Nanobody designs against an SRPBCC domain-containing protein

The target was an SRPBCC domain-containing protein.

Target sequence: MALSLLGRKNVHAELMIPAPAEAIWSVLTDAEGYQDWNPVFTSVTGEYRPGAKMAYLMRDKSGNETDVTASVAKLDEARELNQFGGIRGILTFDHHWLLEPVEGGIRVTQHEEYRGIGVWFWDPSWFKTAYERANEALRDRVLGNVEEETAP

Starting nanobody, numbered sequentially along the chain: EVQLVESGGGLVQAGGSLRLSCAASGRTDSTNDMGWFRQAPGKERTFVARIFLSTGSTYYADSVKGRFTISRDNAKNTVYLQMNSLKPEDTAIYYCAAREFTPRYTLYKYWGQGTQVTVSS

Structure prediction before any mutation:
């Protein structure tokens, strides 16, 4: 019997964005656009489709960029993007973007579960902070700021 | 190219009401989002209210919720801001803004010249 499946941890980050779910979703599923707004996942290669393999360039806590691959496990238009990756038995991640209607807009949630023996020796708190920053950047992107005027 | 012209600003006593209008003209068929922003003296321009034209969904800054209402008249390409229960803090130049929202470009591109709203105590 293998004893390698003993650890579980998760992170959770949410905020409300006062915009339609479809507007938020269009930004989340535009892989090429991530480099323009997301401070954590600075490059995304692939196309969001059920079963697709996505390649991410992630800025880690030391400021270095690391390759991460994930499979699209669920793609529920304007409601949920679920992605899974890692190495079974050692450390896997199961990440969700969830869009839920609330009064005043959409509650945007990033929820990620980590599993495997590596979880016992690893602190995911950096990812909570990173996902909070990404959520704020998503909100700012979708809402559009007043920084640009029309060309002179 | 889209032109926006605001009107309806003025001087009003605290507790009063004003209705701002923003008439849009030009190539408005790709414009999918319009909103109101304001700038008080010495401060940055801030968001007030937004309407997504395709859905009619409306959104407000916390400071104006329950007091201001954004609406539209599709036949006239005009967006309104009904401002009730006005406070001296609402004193600002109010700008109408519009954008063609895409996932690659989400900034407001078109701006009116603004209309002054002054709320006296």

All structures and binding effects described here were predicted, and none was measured.

1. As a variant of the starting nanobody, F101→L was predicted to be a weaker binder of the target. F101, in CDR3, had rested against the target's helical residues A23 and V142. The leucine variant could not be placed reliably, so its contacts were unknown. Leucine kept the hydrophobic character, which suggested that the ring's size or flat shape mattered. The starting nanobody remained the parent sequence.

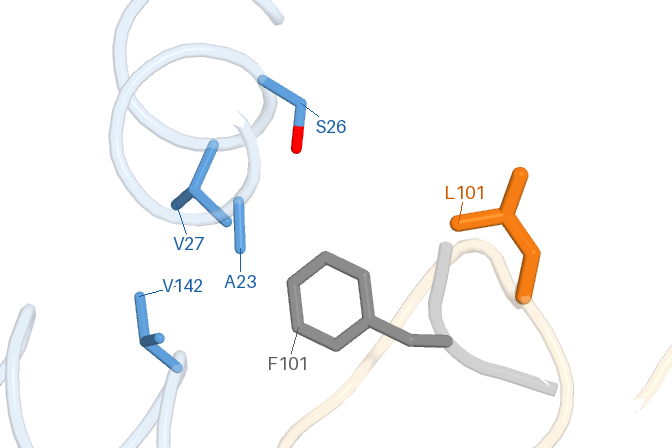
F101→L laid onto the earlier pose, with the old side chain in gray, the new one in orange and target residues A23, S26, V27 and V142 in blue. Only one of the repeated predictions is pictured each time, with dashes for its possible hydrogen bonds; the text follows the consensus of the predictions, so the two can differ.

2. With F52→T/R104→K, the modelled binder appeared to bind much less tightly. F52 in CDR2 had covered the target's loop residues A19 and P20. R104 in CDR3 had formed salt bridges with target D30 and E32, and its backbone had hydrogen-bonded to target R141. No dependable pose emerged. Threonine offers less nonpolar surface, and lysine keeps the charge but lacks arginine's broad guanidinium group, so either replacement could have been responsible. Neither was kept.

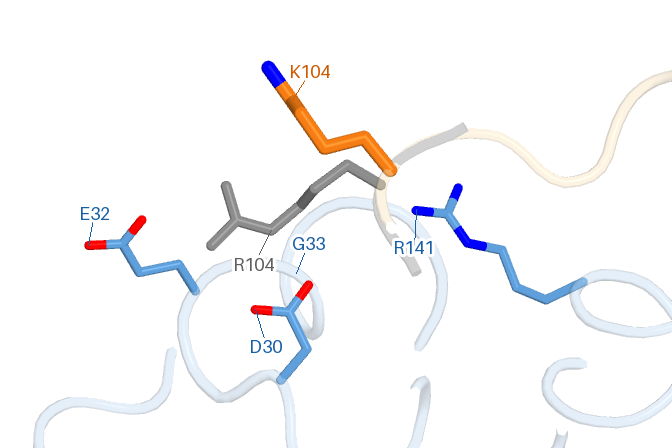
R104→K laid onto the earlier pose, beside target D30, E32, G33 and R141.

3. S57→Y was expected to improve binding. The serine, in CDR2, had made no steady contact, whereas tyrosine lay across target P18, A19, P20, G104 and G105. Prolines and small residues can offer a ring a shallow surface to lie on, which probably explained the gain. The pose also shifted: binder T55 met target P20, binder F101 reached target V27, and binder Y59 exchanged target A19 and G104 for L143. This design became the parent sequence.

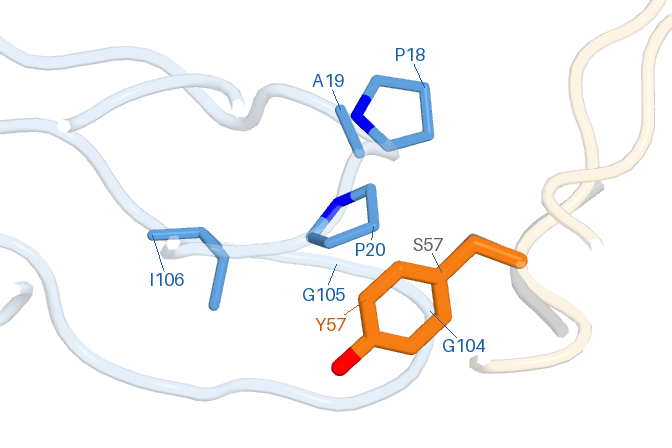
S57→Y with the old binder laid onto the new pose, near target P18, A19, P20, G104 and G105.

4. As a variant of the parent sequence, L107→K/Y108→F was computed to be a stronger binder. Binder L107 had touched target E147 in the starting complex, but by now neither of these CDR3 positions held a steady contact. K107 made none either, and F108 only grazed target E148. The contacts did not explain the gain. A positive charge near the target's acidic E147 to E149 stretch might have helped, but neither replacement was tried alone. Both were carried forward.

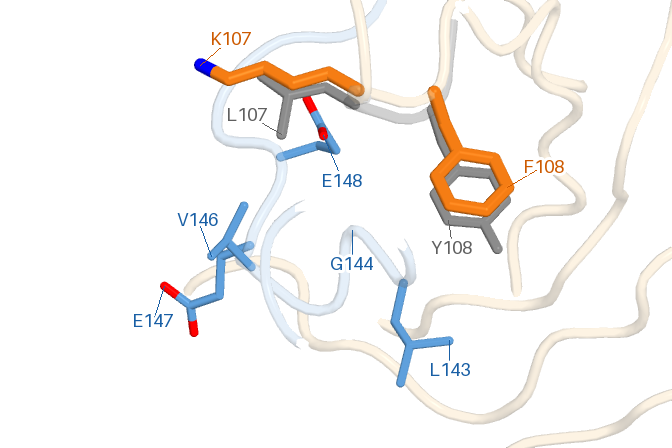
L107→K/Y108→F with target L143, G144, V146, E147 and E148.

5. With P103→G, the binder was predicted to hold the target far less tightly. This CDR3 proline had fitted against target S26, V27 and D30, with a backbone hydrogen bond to target R141. Glycine only brushed S26 and V27, and neighbouring binder R104 lost its packing against target D30, E32 and G33. Proline probably supplied both contact surface and the rigidity that positioned the arginine, and it was retained.

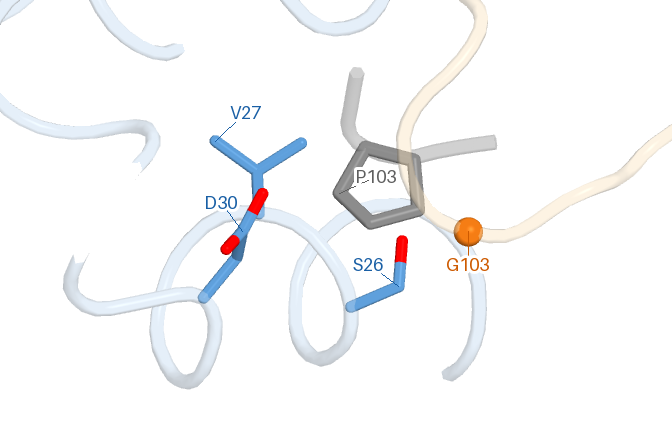
P103→G with target S26, V27 and D30.

6. T55→D was expected to weaken binding greatly. T55, in CDR2, had leaned on target P20, and the aspartate variant gave no trustworthy complex. A plausible cause was the cost of drawing a carboxylate out of water to lie beside a nonpolar proline ring, together with the loss of threonine's methyl group. The parent sequence stood.

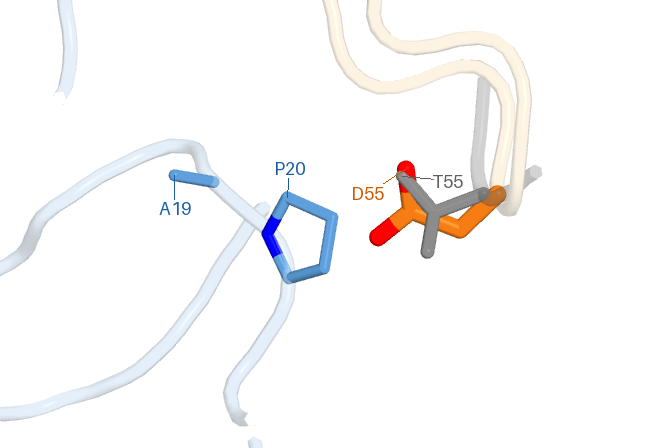
T55→D laid onto the earlier pose, next to target A19 and P20.

7. The R99→T variant of the parent sequence was predicted to be a much weaker binder. R99, in CDR3, had donated a hydrogen bond to the backbone of target V142, near the end of a helix. The variant's placement was uncertain. Threonine can also form hydrogen bonds, but it was probably too short to reach, and it lacked the positive charge that suits exposed carbonyls. Arginine stayed.

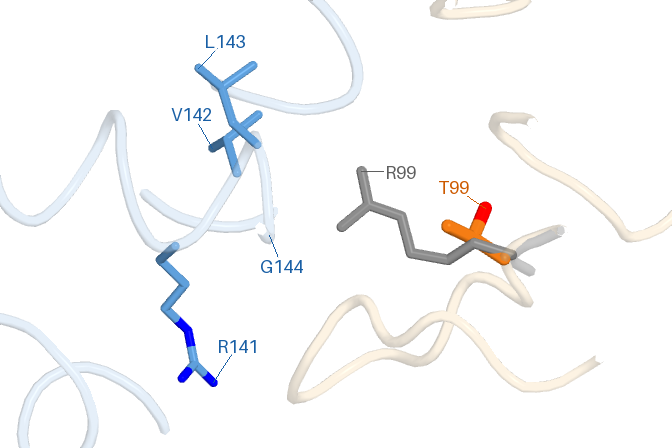
R99→T laid onto the earlier pose, with target R141, V142, L143 and G144.

8. With F101→I, the modelled binder appeared to bind far less tightly. In the parent sequence the ring had spanned target A23, V27 and V142, while isoleucine yielded no reliable arrangement. As with leucine, an aliphatic side chain did not substitute for phenylalanine, strengthening the inference that this helical surface needed more than hydrophobicity. The replacement was dropped.

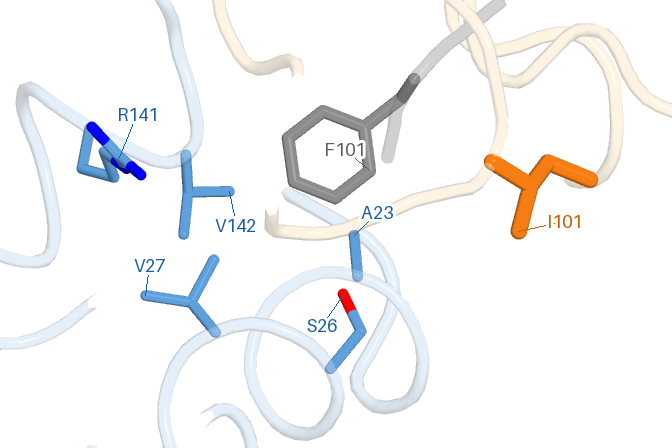
F101→I with target A23, S26, V27, R141 and V142.

9. Y57→E was expected to weaken binding sharply. The tyrosine had covered target P18, A19, P20, G104 and G105, and with glutamate the binder's position could not be established. That patch offered no charged side chain to pair with an acid, so the replacement probably gave up ring packing without compensation. It was not adopted.

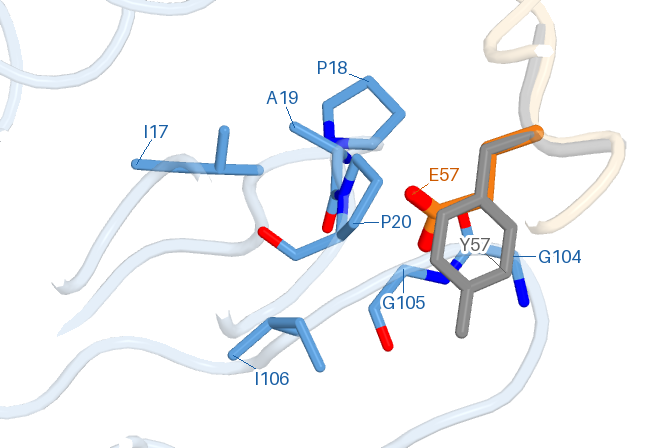
Y57→E laid onto the earlier pose, near target P18, A19, P20, G104 and G105.

10. As a variant of the parent sequence, Y57→K was computed to be a far weaker binder. The tyrosine's contacts with the same patch again gave way to an uncertain pose. Since both charges fared badly, the missing ring was a likelier explanation than the sign of the charge, and lysine's flexible hydrocarbon stem seemed a poor substitute. The parent sequence was unchanged.

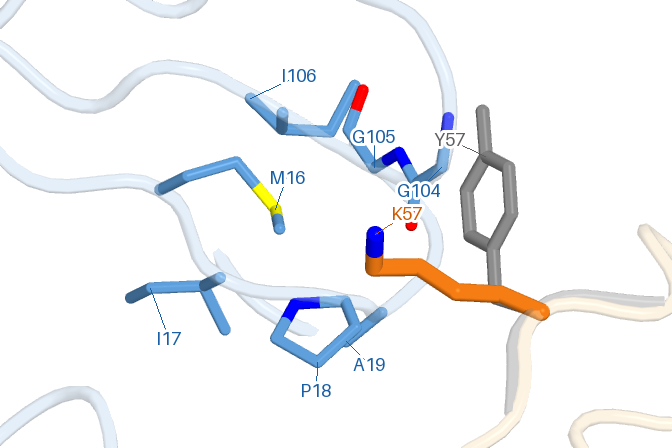
Y57→K laid onto the earlier pose, near target M16, I17, P18, A19, G104 and G105.

11. With Y57→S, a return to the starting residue, the binder was predicted to bind much less tightly. Serine made only glancing contact with target P18 and A19 and no longer reached P20, G104 or G105. Binder framework residue W111 also lost contact with target P152. Because serine is neutral, the result supported lost coverage as a cause shared by the replacements at this position. Tyrosine was kept.

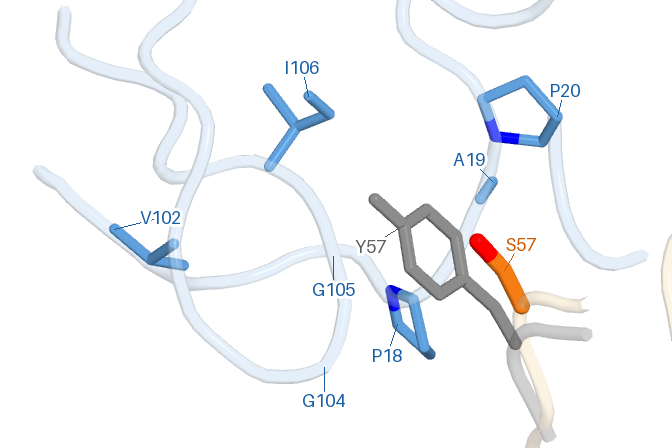
Y57→S with target P18, A19, P20, V102, G104 and G105.

12. F52→Y/Y57→N was expected to weaken binding severely. Both original CDR2 rings had sat against target P18, A19 and P20, with binder Y57 extending to target G104 and G105. The new contacts could not be determined with confidence. The earlier results at position 57 made asparagine the likelier cause, but the effect of the added hydroxyl at position 52 could not be separated from it. Both replacements were discarded.

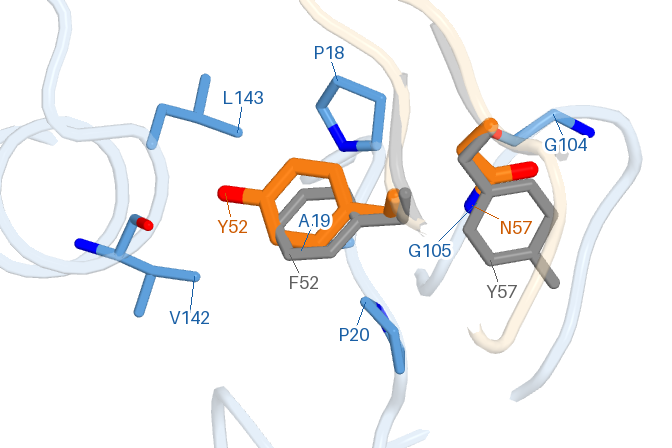
F52→Y/Y57→N laid onto the earlier pose, with target P18, A19, P20, G104, G105, V142 and L143.

13. The F101→Q variant was predicted to be a much weaker binder than the parent sequence. Where phenylalanine had engaged target A23, V27 and V142, glutamine merely skimmed A23. A flexible polar amide is a poor match for these nonpolar side chains. Taken with leucine and isoleucine, it pointed to a need for a broad aromatic face, and binder F101 remained.

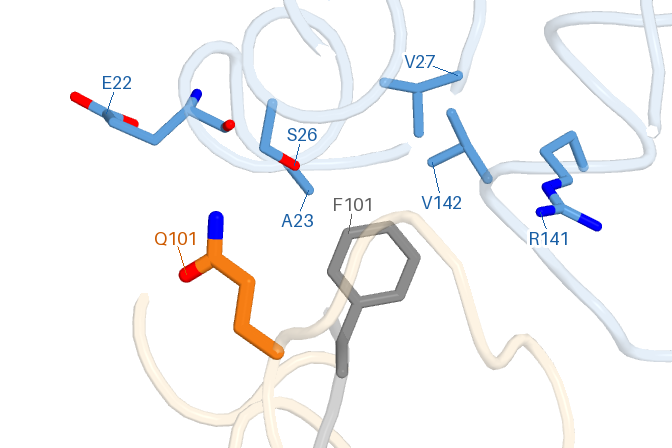
F101→Q with target E22, A23, S26, V27, R141 and V142.

14. With Y59→H/T106→S, the modelled binder appeared to bind far less tightly. In CDR2, histidine preserved tyrosine's contacts with target P18 and L143. In CDR3, threonine had pressed against target R141, whereas serine made only faint contact with R141, G144 and E149. Binder framework residue F37 gained a contact with target V146. Looser packing without threonine's methyl group was one possible cause, but the smaller, more polar ring at position 59 could also have contributed. Neither replacement was retained.

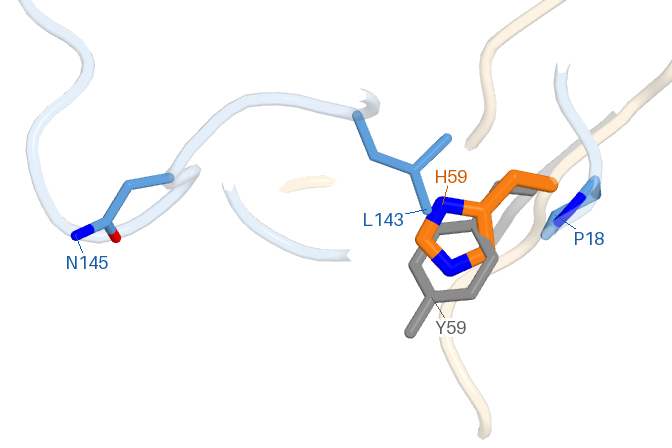
Y59→H with target P18, L143 and N145.

15. F52→W was expected to improve binding. Phenylalanine had lain against target P18, A19 and P20. Tryptophan kept A19 and P20, extended to target A23 and formed a hydrogen bond to the backbone of P18, although binder W111 lost its contact with target P152. The indole probably suited this site because it combined a larger nonpolar face with an NH donor that phenylalanine lacks. This design became the parent sequence.

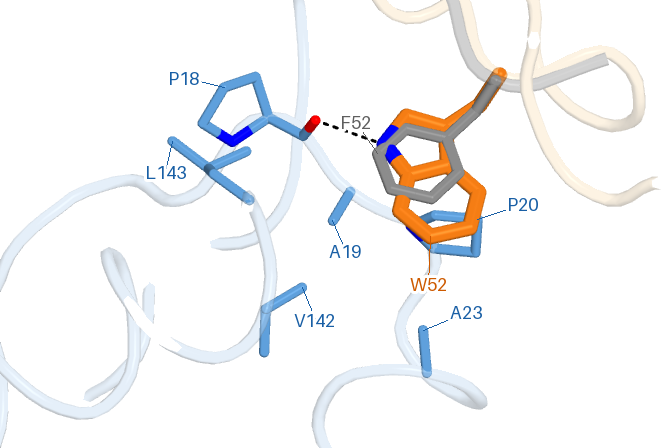
F52→W with target P18, A19, P20, A23, V142 and L143.

16. As a variant of the parent sequence, T58→A/P103→L was predicted to be a weaker binder. Position 58, in CDR2, scarcely reached target P18 before or after. Leucine preserved proline's contacts with target S26, V27 and D30 and the backbone hydrogen bond to target R141. However, binder R104 lost its packing against target D30, E32 and G33 and came close to the like-charged R141. The resemblance to the glycine design suggested that proline positioned its neighbour, though a contribution from T58→A could not be excluded. The pair was not kept.

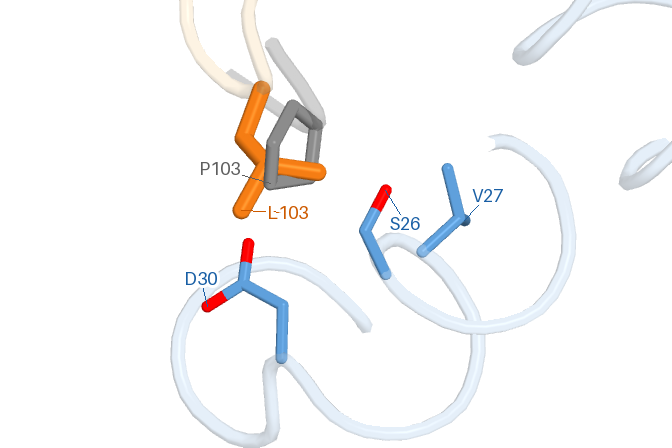
P103→L with target S26, V27 and D30.

The best design overall was design 15, which carried F52→W/S57→Y/L107→K/Y108→F. It was predicted to bind far better than the starting nanobody, and its interface was modelled with confidence.

Final sequence: EVQLVESGGGLVQAGGSLRLSCAASGRTDSTNDMGWFRQAPGKERTFVARIWLSTGYTYYADSVKGRFTISRDNAKNTVYLQMNSLKPEDTAIYYCAAREFTPRYTKFKYWGQGTQVTVSS

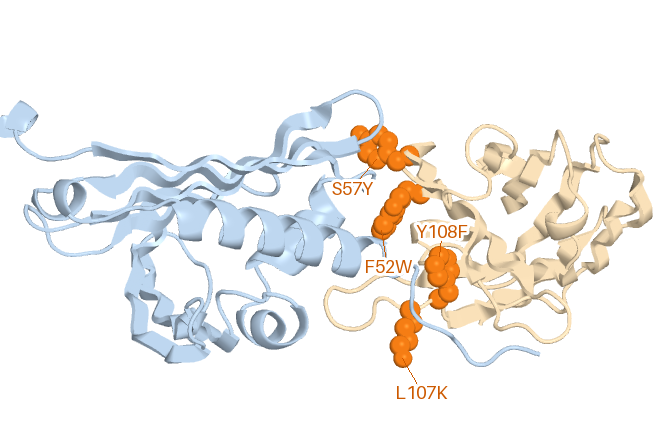
The whole final complex, with the target in pale blue, the binder in pale orange and the side chains that differ from the start as orange spheres.

The predictions favored an aromatic CDR2 over the target's P18 to P20 loop. Binder W52 supplied packing and a hydrogen bond to the target backbone, Y57 extended the coverage to target G104 and G105, and uncharged T55 sat against target P20. Binder Y59 bridged target P18 and L143. Around target R141 to L143, the favored design used long hydrogen-bond donors, binder R50 and R99, to reach the backbone, with binder T106 resting on R141. Binder framework residue R45 met target E149, though neither R45 nor R50 was varied.

Elsewhere in CDR3, the predictions favored phenylalanine at 101 against target A23 and V142, and proline at 103, which probably held binder R104 toward target D30 and E32. Binder K107 and F108 were favored as a pair, without a clear structural reason. The evidence for binder Y59, R104 and T106 likewise came only from paired replacements.

The predictions argued against charged or small residues at binder position 57, an acid at 55, a short side chain at 99, aliphatic or amide side chains at 101, and loss of the proline at 103. Keeping hydrophobic character alone was not always enough: this target appeared to prefer broad rings on its nonpolar patches, donors that reached its backbone, and a firmly positioned arginine at its acidic patch.